User: The target is a transcriptional regulator from Bacteroidota.

Target sequence: MPISLQGRHRYYTFKTAEVAQVVESMASLLPLQDGGKKIKKPKPSGITYARTCYDHVAGKLGVSLTESLVQYGVLQPTEKAYDLTKKGQEWFLSLGVDTEALRQQKRSFAHQCLDWSERRAHLAGALGASMLQIMLDNDWVRKKKNTRELLITPKGKLELHDLLKLEI

Starting nanobody, numbered sequentially: QVQLQESGGGLVQPGGSLRLSCTASESNIRILDMGWYRQISGKERELVARIFTVIGRIDYSDSVKGRFTITRDNTKNTVYLQMNSLKRGDTAVYYCNALVTLRDDILNIWGQGTQVTVSS

The two are predicted to dock like this:
Amino acid sequence: MPISLQGRHRYYTFKTAEVAQVVESMASLLPLQDGGKKIKKPKPSGITYARTCYDHVAGKLGVSLTESLVQYGVLQPTEKAYDLTKKGQEWFLSLGVDTEALRQQKRSFAHQCLDWSERRAHLAGALGASMLQIMLDNDWVRKKKNTRELLITPKGKLELHDLLKLEI
Amino acid sequence: QVQLQESGGGLVQPGGSLRLSCTASESNIRILDMGWYRQISGKERELVARIFTVIGRIDYSDSVKGRFTITRDNTKNTVYLQMNSLKRGDTAVYYCNALVTLRDDILNIWGQGTQVTVSS
Repeated sequence: MPISLQGRHRYYTFKTAEVAQVVESMASLLPLQDGGKKIKKPKPSGITYARTCYDHVAGKLGVSLTESLVQYGVLQPTEKAYDLTKKGQEWFLSLGVDTEALRQQKRSFAHQCLDWSERRAHLAGALGASMLQIMLDNDWVRKKKNTRELLITPKGKLELHDLLKLEI
Repeated sequence: QVQLQESGGGLVQPGGSLRLSCTASESNIRILDMGWYRQISGKERELVARIFTVIGRIDYSDSVKGRFTITRDNTKNTVYLQMNSLKRGDTAVYYCNALVTLRDDILNIWGQGTQVTVSS
């Protein structure tokens, strides 16, 4: 059964993460299909290129980052989550992240979040949140004012390429 | 295979100074972080100082802040630990540690250790 909206906050407010996911899911239901016509792959731009999804990276950047983490051997996908490899523990340690402390949080450690604009998964959970925070703190990305759009910096492009072989 | 070469330990009087150095042996590596731990006899190994080269952060243990300074030679795979105002409690084996990449592998490397003895 799906998770009930009857959680401890139902009577006062929805949780911000859950509200954000519902809004994004509903936006993806807008009639944008061309009736089976072949769709040219548009260049991702603006919010489809990079955005926040609550507290983690989404859009082309978010999916590409996640796939590079898998390809470089930091993460191993499971059915609905990611396992952090030993190489991955060291990788996050080099960025100042104590991944065992993240496992102690009262939230998912690392799960797959479907990115509607890319139709592929991006990294969510405590690890996804930590990744976004690292990128903000080190000026690899910046938030655009009054939107969910993220702007990747030249520094971020270089560092992510060096660390993960990310091509963006 | 990557090895760490440590030097600079020895015997010194309280209030004295020593400088440790640690060099990674390979030229085709990237240092992700590098620093020093120490093991006081009968205790677990503890952090002394560490440079996280990717994020530009330096961590010191509280017991050495203001007395020890870690620096990195940007042209070499070398870190230095300048230890000033040494106390008897600083007597330990000091180990260099580095996290490096080599051909896309991540390696966690420890030195053999160098003895620092502070005695009157």

Reply: Every structure and outcome here is a prediction, and none rests on measurement.

User: How does changing the binder's leucine 32 to phenylalanine, in CDR1, fare?

Reply: Predicted binding is greatly reduced. Leu32 rests against the target's Ser94, while the candidate has no reliable pose. The rigid ring may be too bulky there.

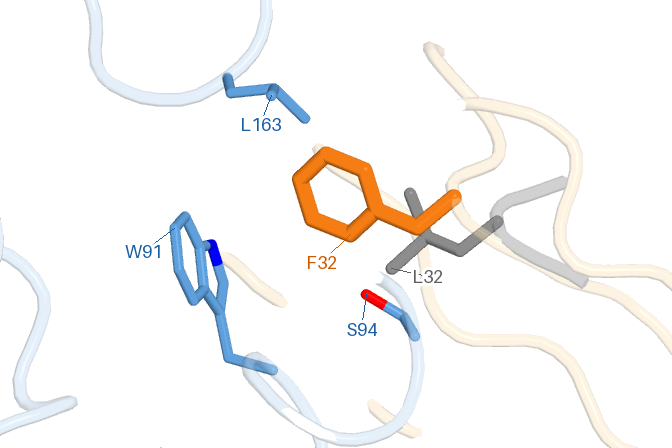
Leucine 32 (gray) to phenylalanine (orange), with target Trp91, Ser94 and Leu163 in blue. These views use one predicted model apiece and draw its polar contacts as dashes; the discussion ignores those that don't recur across predictions.

User: What about phenylalanine 52 to leucine in CDR2, with isoleucine 106 to lysine in CDR3?

Reply: This candidate is far inferior by the score. Originally Phe52 meets target Ser94, and Ile106 meets target Lys87 and Trp91; now the binder cannot be confidently placed. Lysine might repel Lys87, but either edit could be responsible.

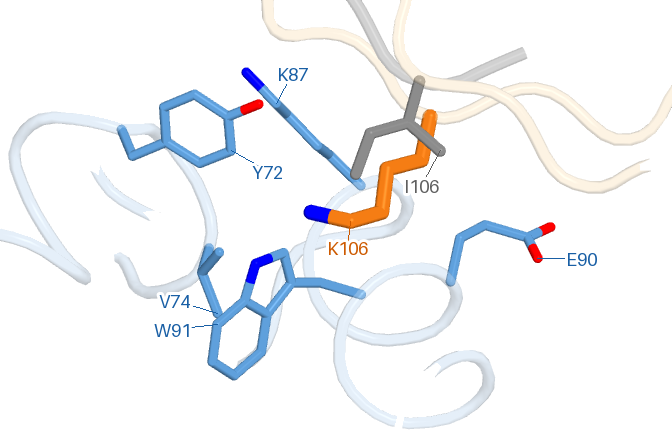
Isoleucine 106 to lysine, overlaid on the earlier pose, with target Lys87, Glu90 and Trp91.

User: And leucine 99 to proline, in CDR3?

Reply: Predicted binding is sharply reduced. Leu99 lies against the target's helical Glu90, and no dependable complex emerges with proline, which may distort the binder's backbone.

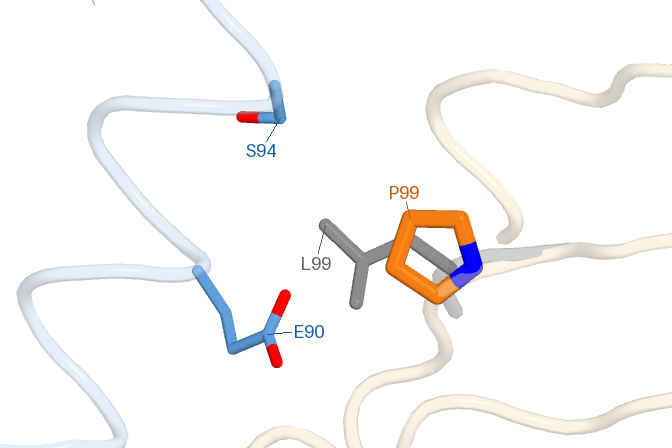
Leucine 99 to proline, overlaid on the earlier pose, with target Glu90 and Ser94.

User: Isoleucine 55 to proline, in CDR2?

Reply: By the score, it is far inferior. Ile55 touches target Leu95 and Asn138, whereas the candidate's placement is uncertain. Proline probably restricts the loop while offering less hydrophobic reach.

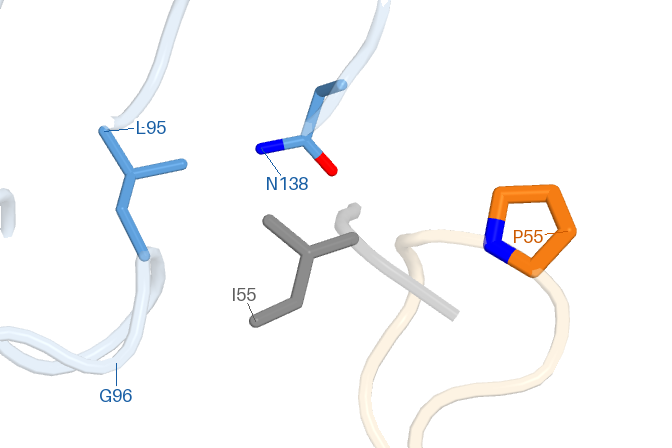
Isoleucine 55 to proline, overlaid on the earlier pose, with target Leu95 and Asn138.

User: What does phenylalanine 52 to tryptophan do?

Reply: Predicted binding is reduced. Phe52 sits against target Ser94, where a larger ring may fit poorly, though there is no trustworthy pose to confirm that.

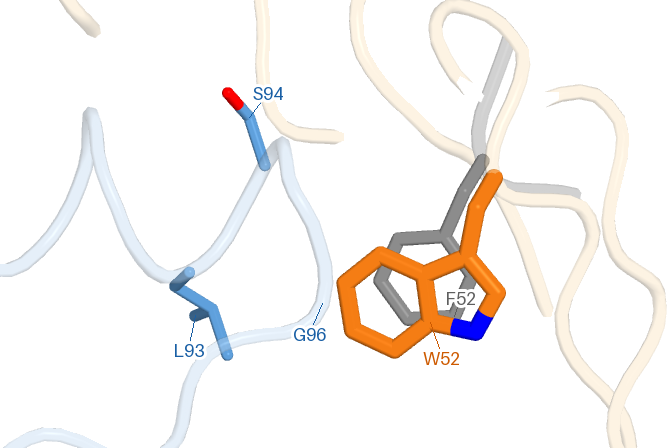
Phenylalanine 52 to tryptophan, with target Leu93, Ser94 and Gly96.

User: And phenylalanine 52 to threonine?

Reply: It is far inferior by the score, so the starting design remains the incumbent. No convincing pose emerges. Small, polar threonine fares worse than tryptophan, suggesting that the surface at target Ser94 suits a moderately sized ring.

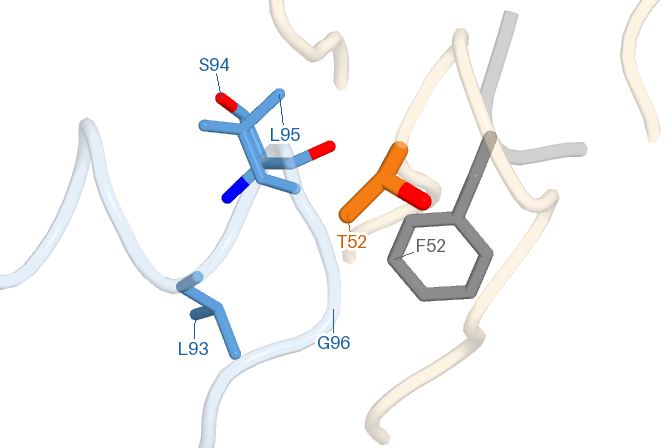
Phenylalanine 52 to threonine, with target Leu93, Ser94 and Leu95.

User: How about threonine 53 to valine in CDR2, with isoleucine 106 to leucine?

Reply: Predicted binding is improved, and both edits carry forward. Neither residue at 53 steadily touches the target. Leu106 keeps the contacts with target Lys87 and Trp91, while binder Asp104 leaves target Tyr72. Leucine's branching may fit better, but this candidate cannot separate the edits.

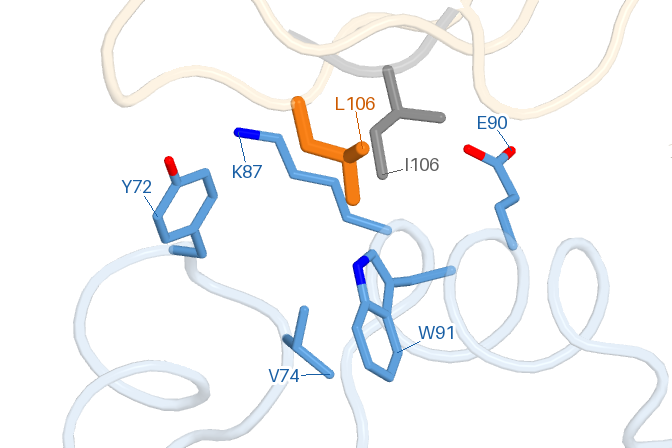
Isoleucine 106 to leucine, with target Tyr72, Lys87 and Trp91.

User: Arginine 103 to glycine, in CDR3?

Reply: This candidate is superior by the score and becomes the incumbent. Arg103 makes a backbone hydrogen bond with target Tyr72; Gly103 keeps it and adds one to Lys165, in a target loop. Glycine's flexibility may let the backbone approach both.

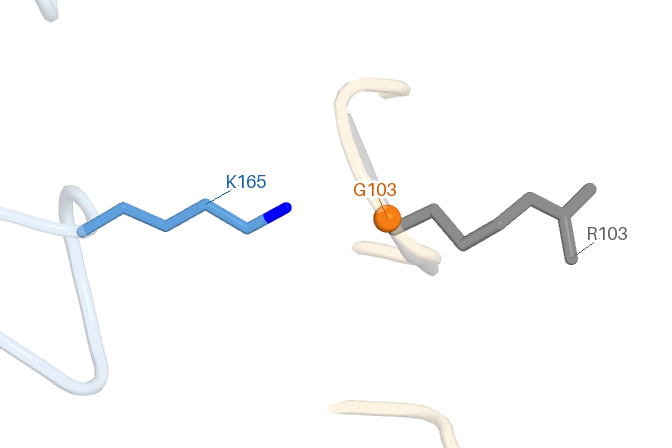
Arginine 103 to glycine, with target Lys165.

User: What happens on returning leucine 106 to isoleucine?

Reply: Predicted binding is greatly reduced. Isoleucine still touches target Lys87 and Trp91 but lacks the incumbent's backbone hydrogen bond to Lys87. Binder Leu32 and Asn108 also lose target Leu163 and Glu90, respectively. Leucine itself therefore matters in this design, perhaps because it branches farther from the backbone.

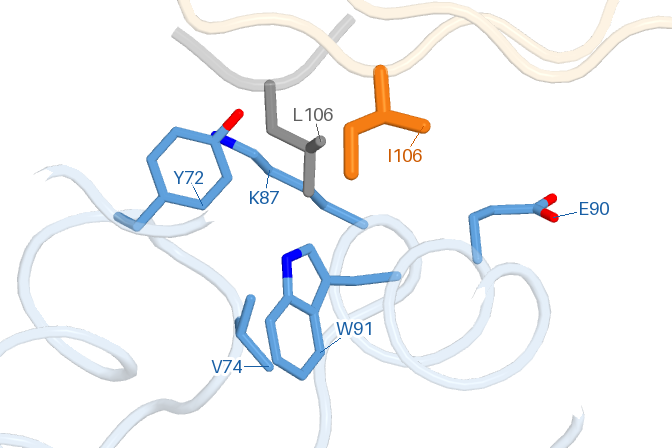
Leucine 106 to isoleucine, with target Lys87, Glu90 and Trp91.

User: Leucine 32 to asparagine, together with isoleucine 55 to valine?

Reply: The pair is far inferior by the score. Leu32 leans on target Leu163, which Asn32 only grazes, along with Ser94. Val55 keeps target Leu95 and adds Asn138. Binder Arg57 gains a hydrogen bond to target Gly96, but CDR3 loses backbone bonds to target Tyr72 and Lys87. Polar asparagine may suit Leu163 poorly, though neither edit is isolated.

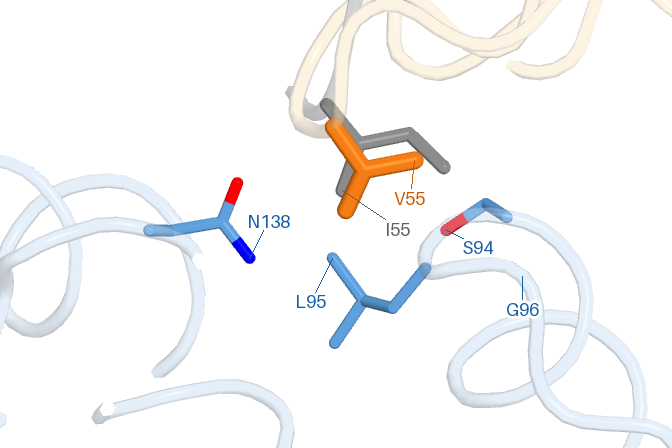
Isoleucine 55 to valine, with target Leu95, Gly96 and Asn138.

User: Arginine 57 to lysine, in CDR2?

Reply: Predicted binding is essentially unchanged, and the incumbent stays. Arg57 only brushes target Gly96, and Lys57 has no lasting contact, as might be expected at the rim. Binder Asn108 leaves target Glu90 at little apparent cost.

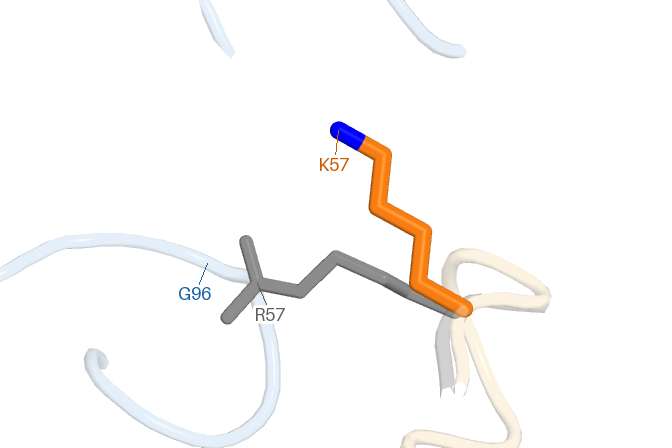
Arginine 57 to lysine, with target Gly96.

User: What about arginine 30 to leucine in CDR1, plus arginine 57 to proline?

Reply: By the score, this is far inferior. Arg30 forms salt bridges with target Glu159 and Asp162, which leucine cannot do, and proline could bend CDR2 near target Gly96. Without a reliable pose, the contacts cannot say which matters.

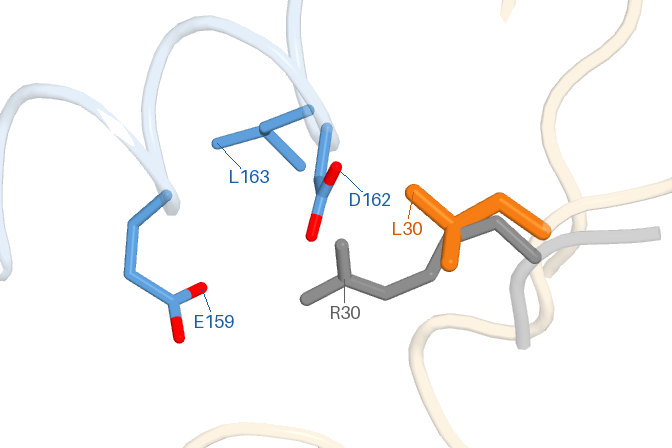
Arginine 30 to leucine, overlaid on the earlier pose, with target Glu159, Asp162 and Leu163.

User: And arginine 30 to leucine alone?

Reply: Predicted binding is about unchanged, so Arg30 stays. Leu30 trades the salt bridges for hydrophobic contact with target Leu163, which may compensate. That implicates Pro57, alone or in combination, in the previous candidate's drop.

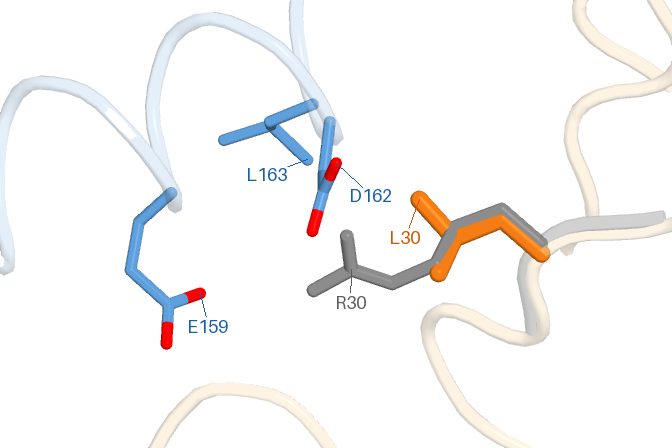
Arginine 30 to leucine, with target Glu159, Asp162 and Leu163.

User: Aspartate 33 to isoleucine, in CDR1?

Reply: Predicted binding is improved, making this the incumbent. Asp33 touches target Ser94, and Ile33 reaches Leu93 too, suggesting that this helix prefers a nonpolar partner. Binder Leu32 gains target Ser94 and binder Leu106 gains target Glu90, although contacts with target Trp140 and Tyr72 are lost.

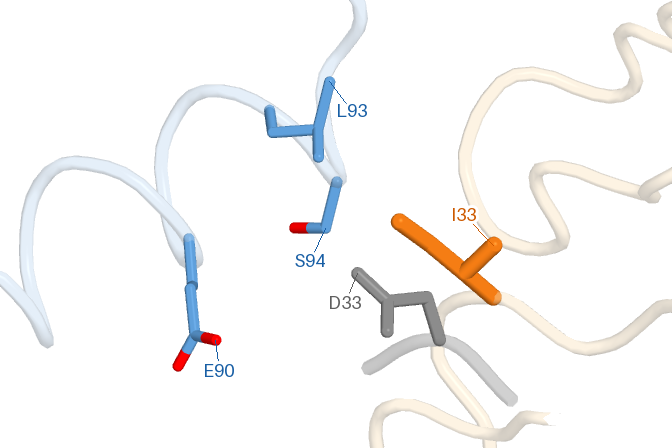
Aspartate 33 to isoleucine, with target Glu90, Leu93 and Ser94.

User: How does leucine 99 to glutamate fare?

Reply: It is inferior by the score. Glu99 still lies against target Glu90, but binder Asn108 loses its hydrogen bond to that residue. Repulsion between the acids plausibly outweighs binder Val54 regaining target Trp140.

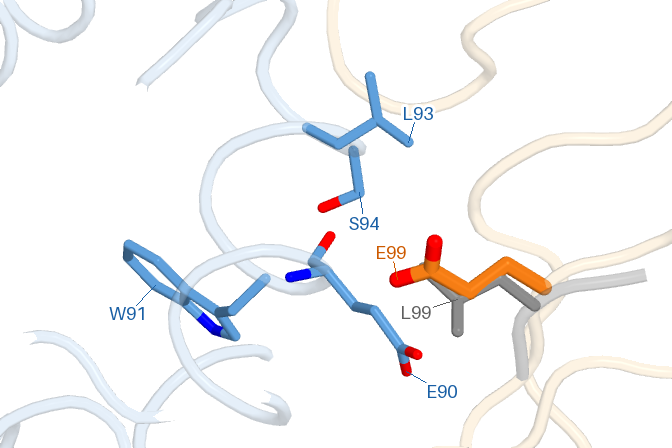
Leucine 99 to glutamate, with target Glu90, Trp91 and Ser94.

User: Isoleucine 33 to glutamate?

Reply: Predicted binding is reduced. Glu33 loses target Leu93 and only skims Ser94. The surrounding contacts largely revert to those seen with aspartate, and binder Val54 leaves target Leu163. Both acids trail isoleucine, supporting a nonpolar preference here.

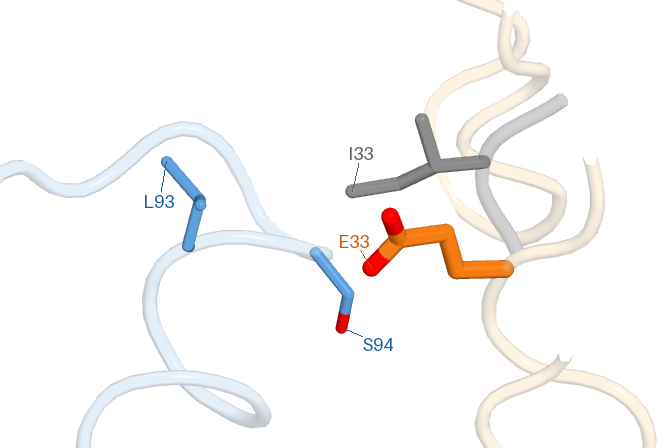
Isoleucine 33 to glutamate, with target Leu93 and Ser94.

User: And isoleucine 55 to glutamine?

Reply: The candidate is far inferior by the score. Gln55 keeps target Leu95 and adds Gly96, and CDR3 regains backbone bonds to target Tyr72 and Lys87. However, binder Leu32, Ile33 and Val54 lose target Ser94, Leu93 and Leu163, respectively. The polar amide may unsettle this largely hydrophobic patch.

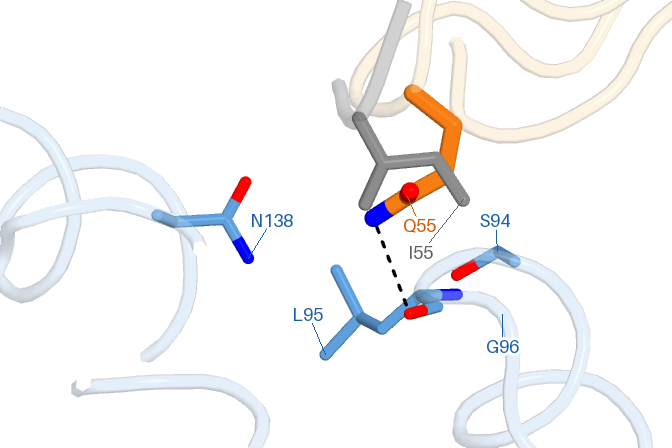
Isoleucine 55 to glutamine, with target Leu95, Gly96 and Asn138.

User: Which design is best overall, and what does this target want?

Reply: The incumbent carries aspartate 33 to isoleucine, threonine 53 to valine, arginine 103 to glycine and isoleucine 106 to leucine. Its predicted binding is greatly improved over the start, with a confidently modelled interface.

Final sequence: QVQLQESGGGLVQPGGSLRLSCTASESNIRILIMGWYRQISGKERELVARIFVVIGRIDYSDSVKGRFTITRDNTKNTVYLQMNSLKRGDTAVYYCNALVTLGDDLLNIWGQGTQVTVSS

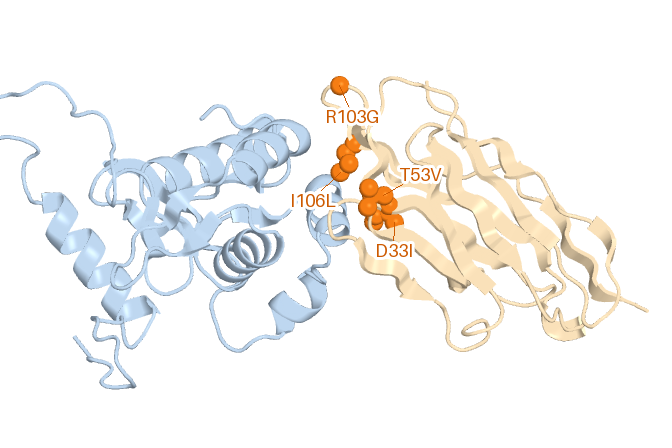
The final complex, with the target pale blue, the binder pale orange and the edited side chains as orange spheres.

The predictions favor hydrophobic cover for the target helix spanning Lys87 to Leu95. Binder Leu32, Ile33 and Phe52 gather around target Ser94, binder Val54 and Ile55 meet target Leu95, and binder Leu99 and Leu106 lie against target Glu90, with Leu106 also reaching Lys87 and Trp91. Shape counts too: phenylalanine is preferred to tryptophan at binder position 52, and leucine to isoleucine at 106.

They also favor flexible glycine at binder position 103, whose backbone bonds to target Lys165, alongside hydrogen bonds from binder Asp104 and Asn108 to target Lys87 and Glu90. Binder position 30 accepts arginine or leucine, and 57 arginine or lysine. The predictions argue against acids at 33 and 99, phenylalanine at 32, threonine at 52, glutamine at 55, and proline at 55, 99 and probably 57.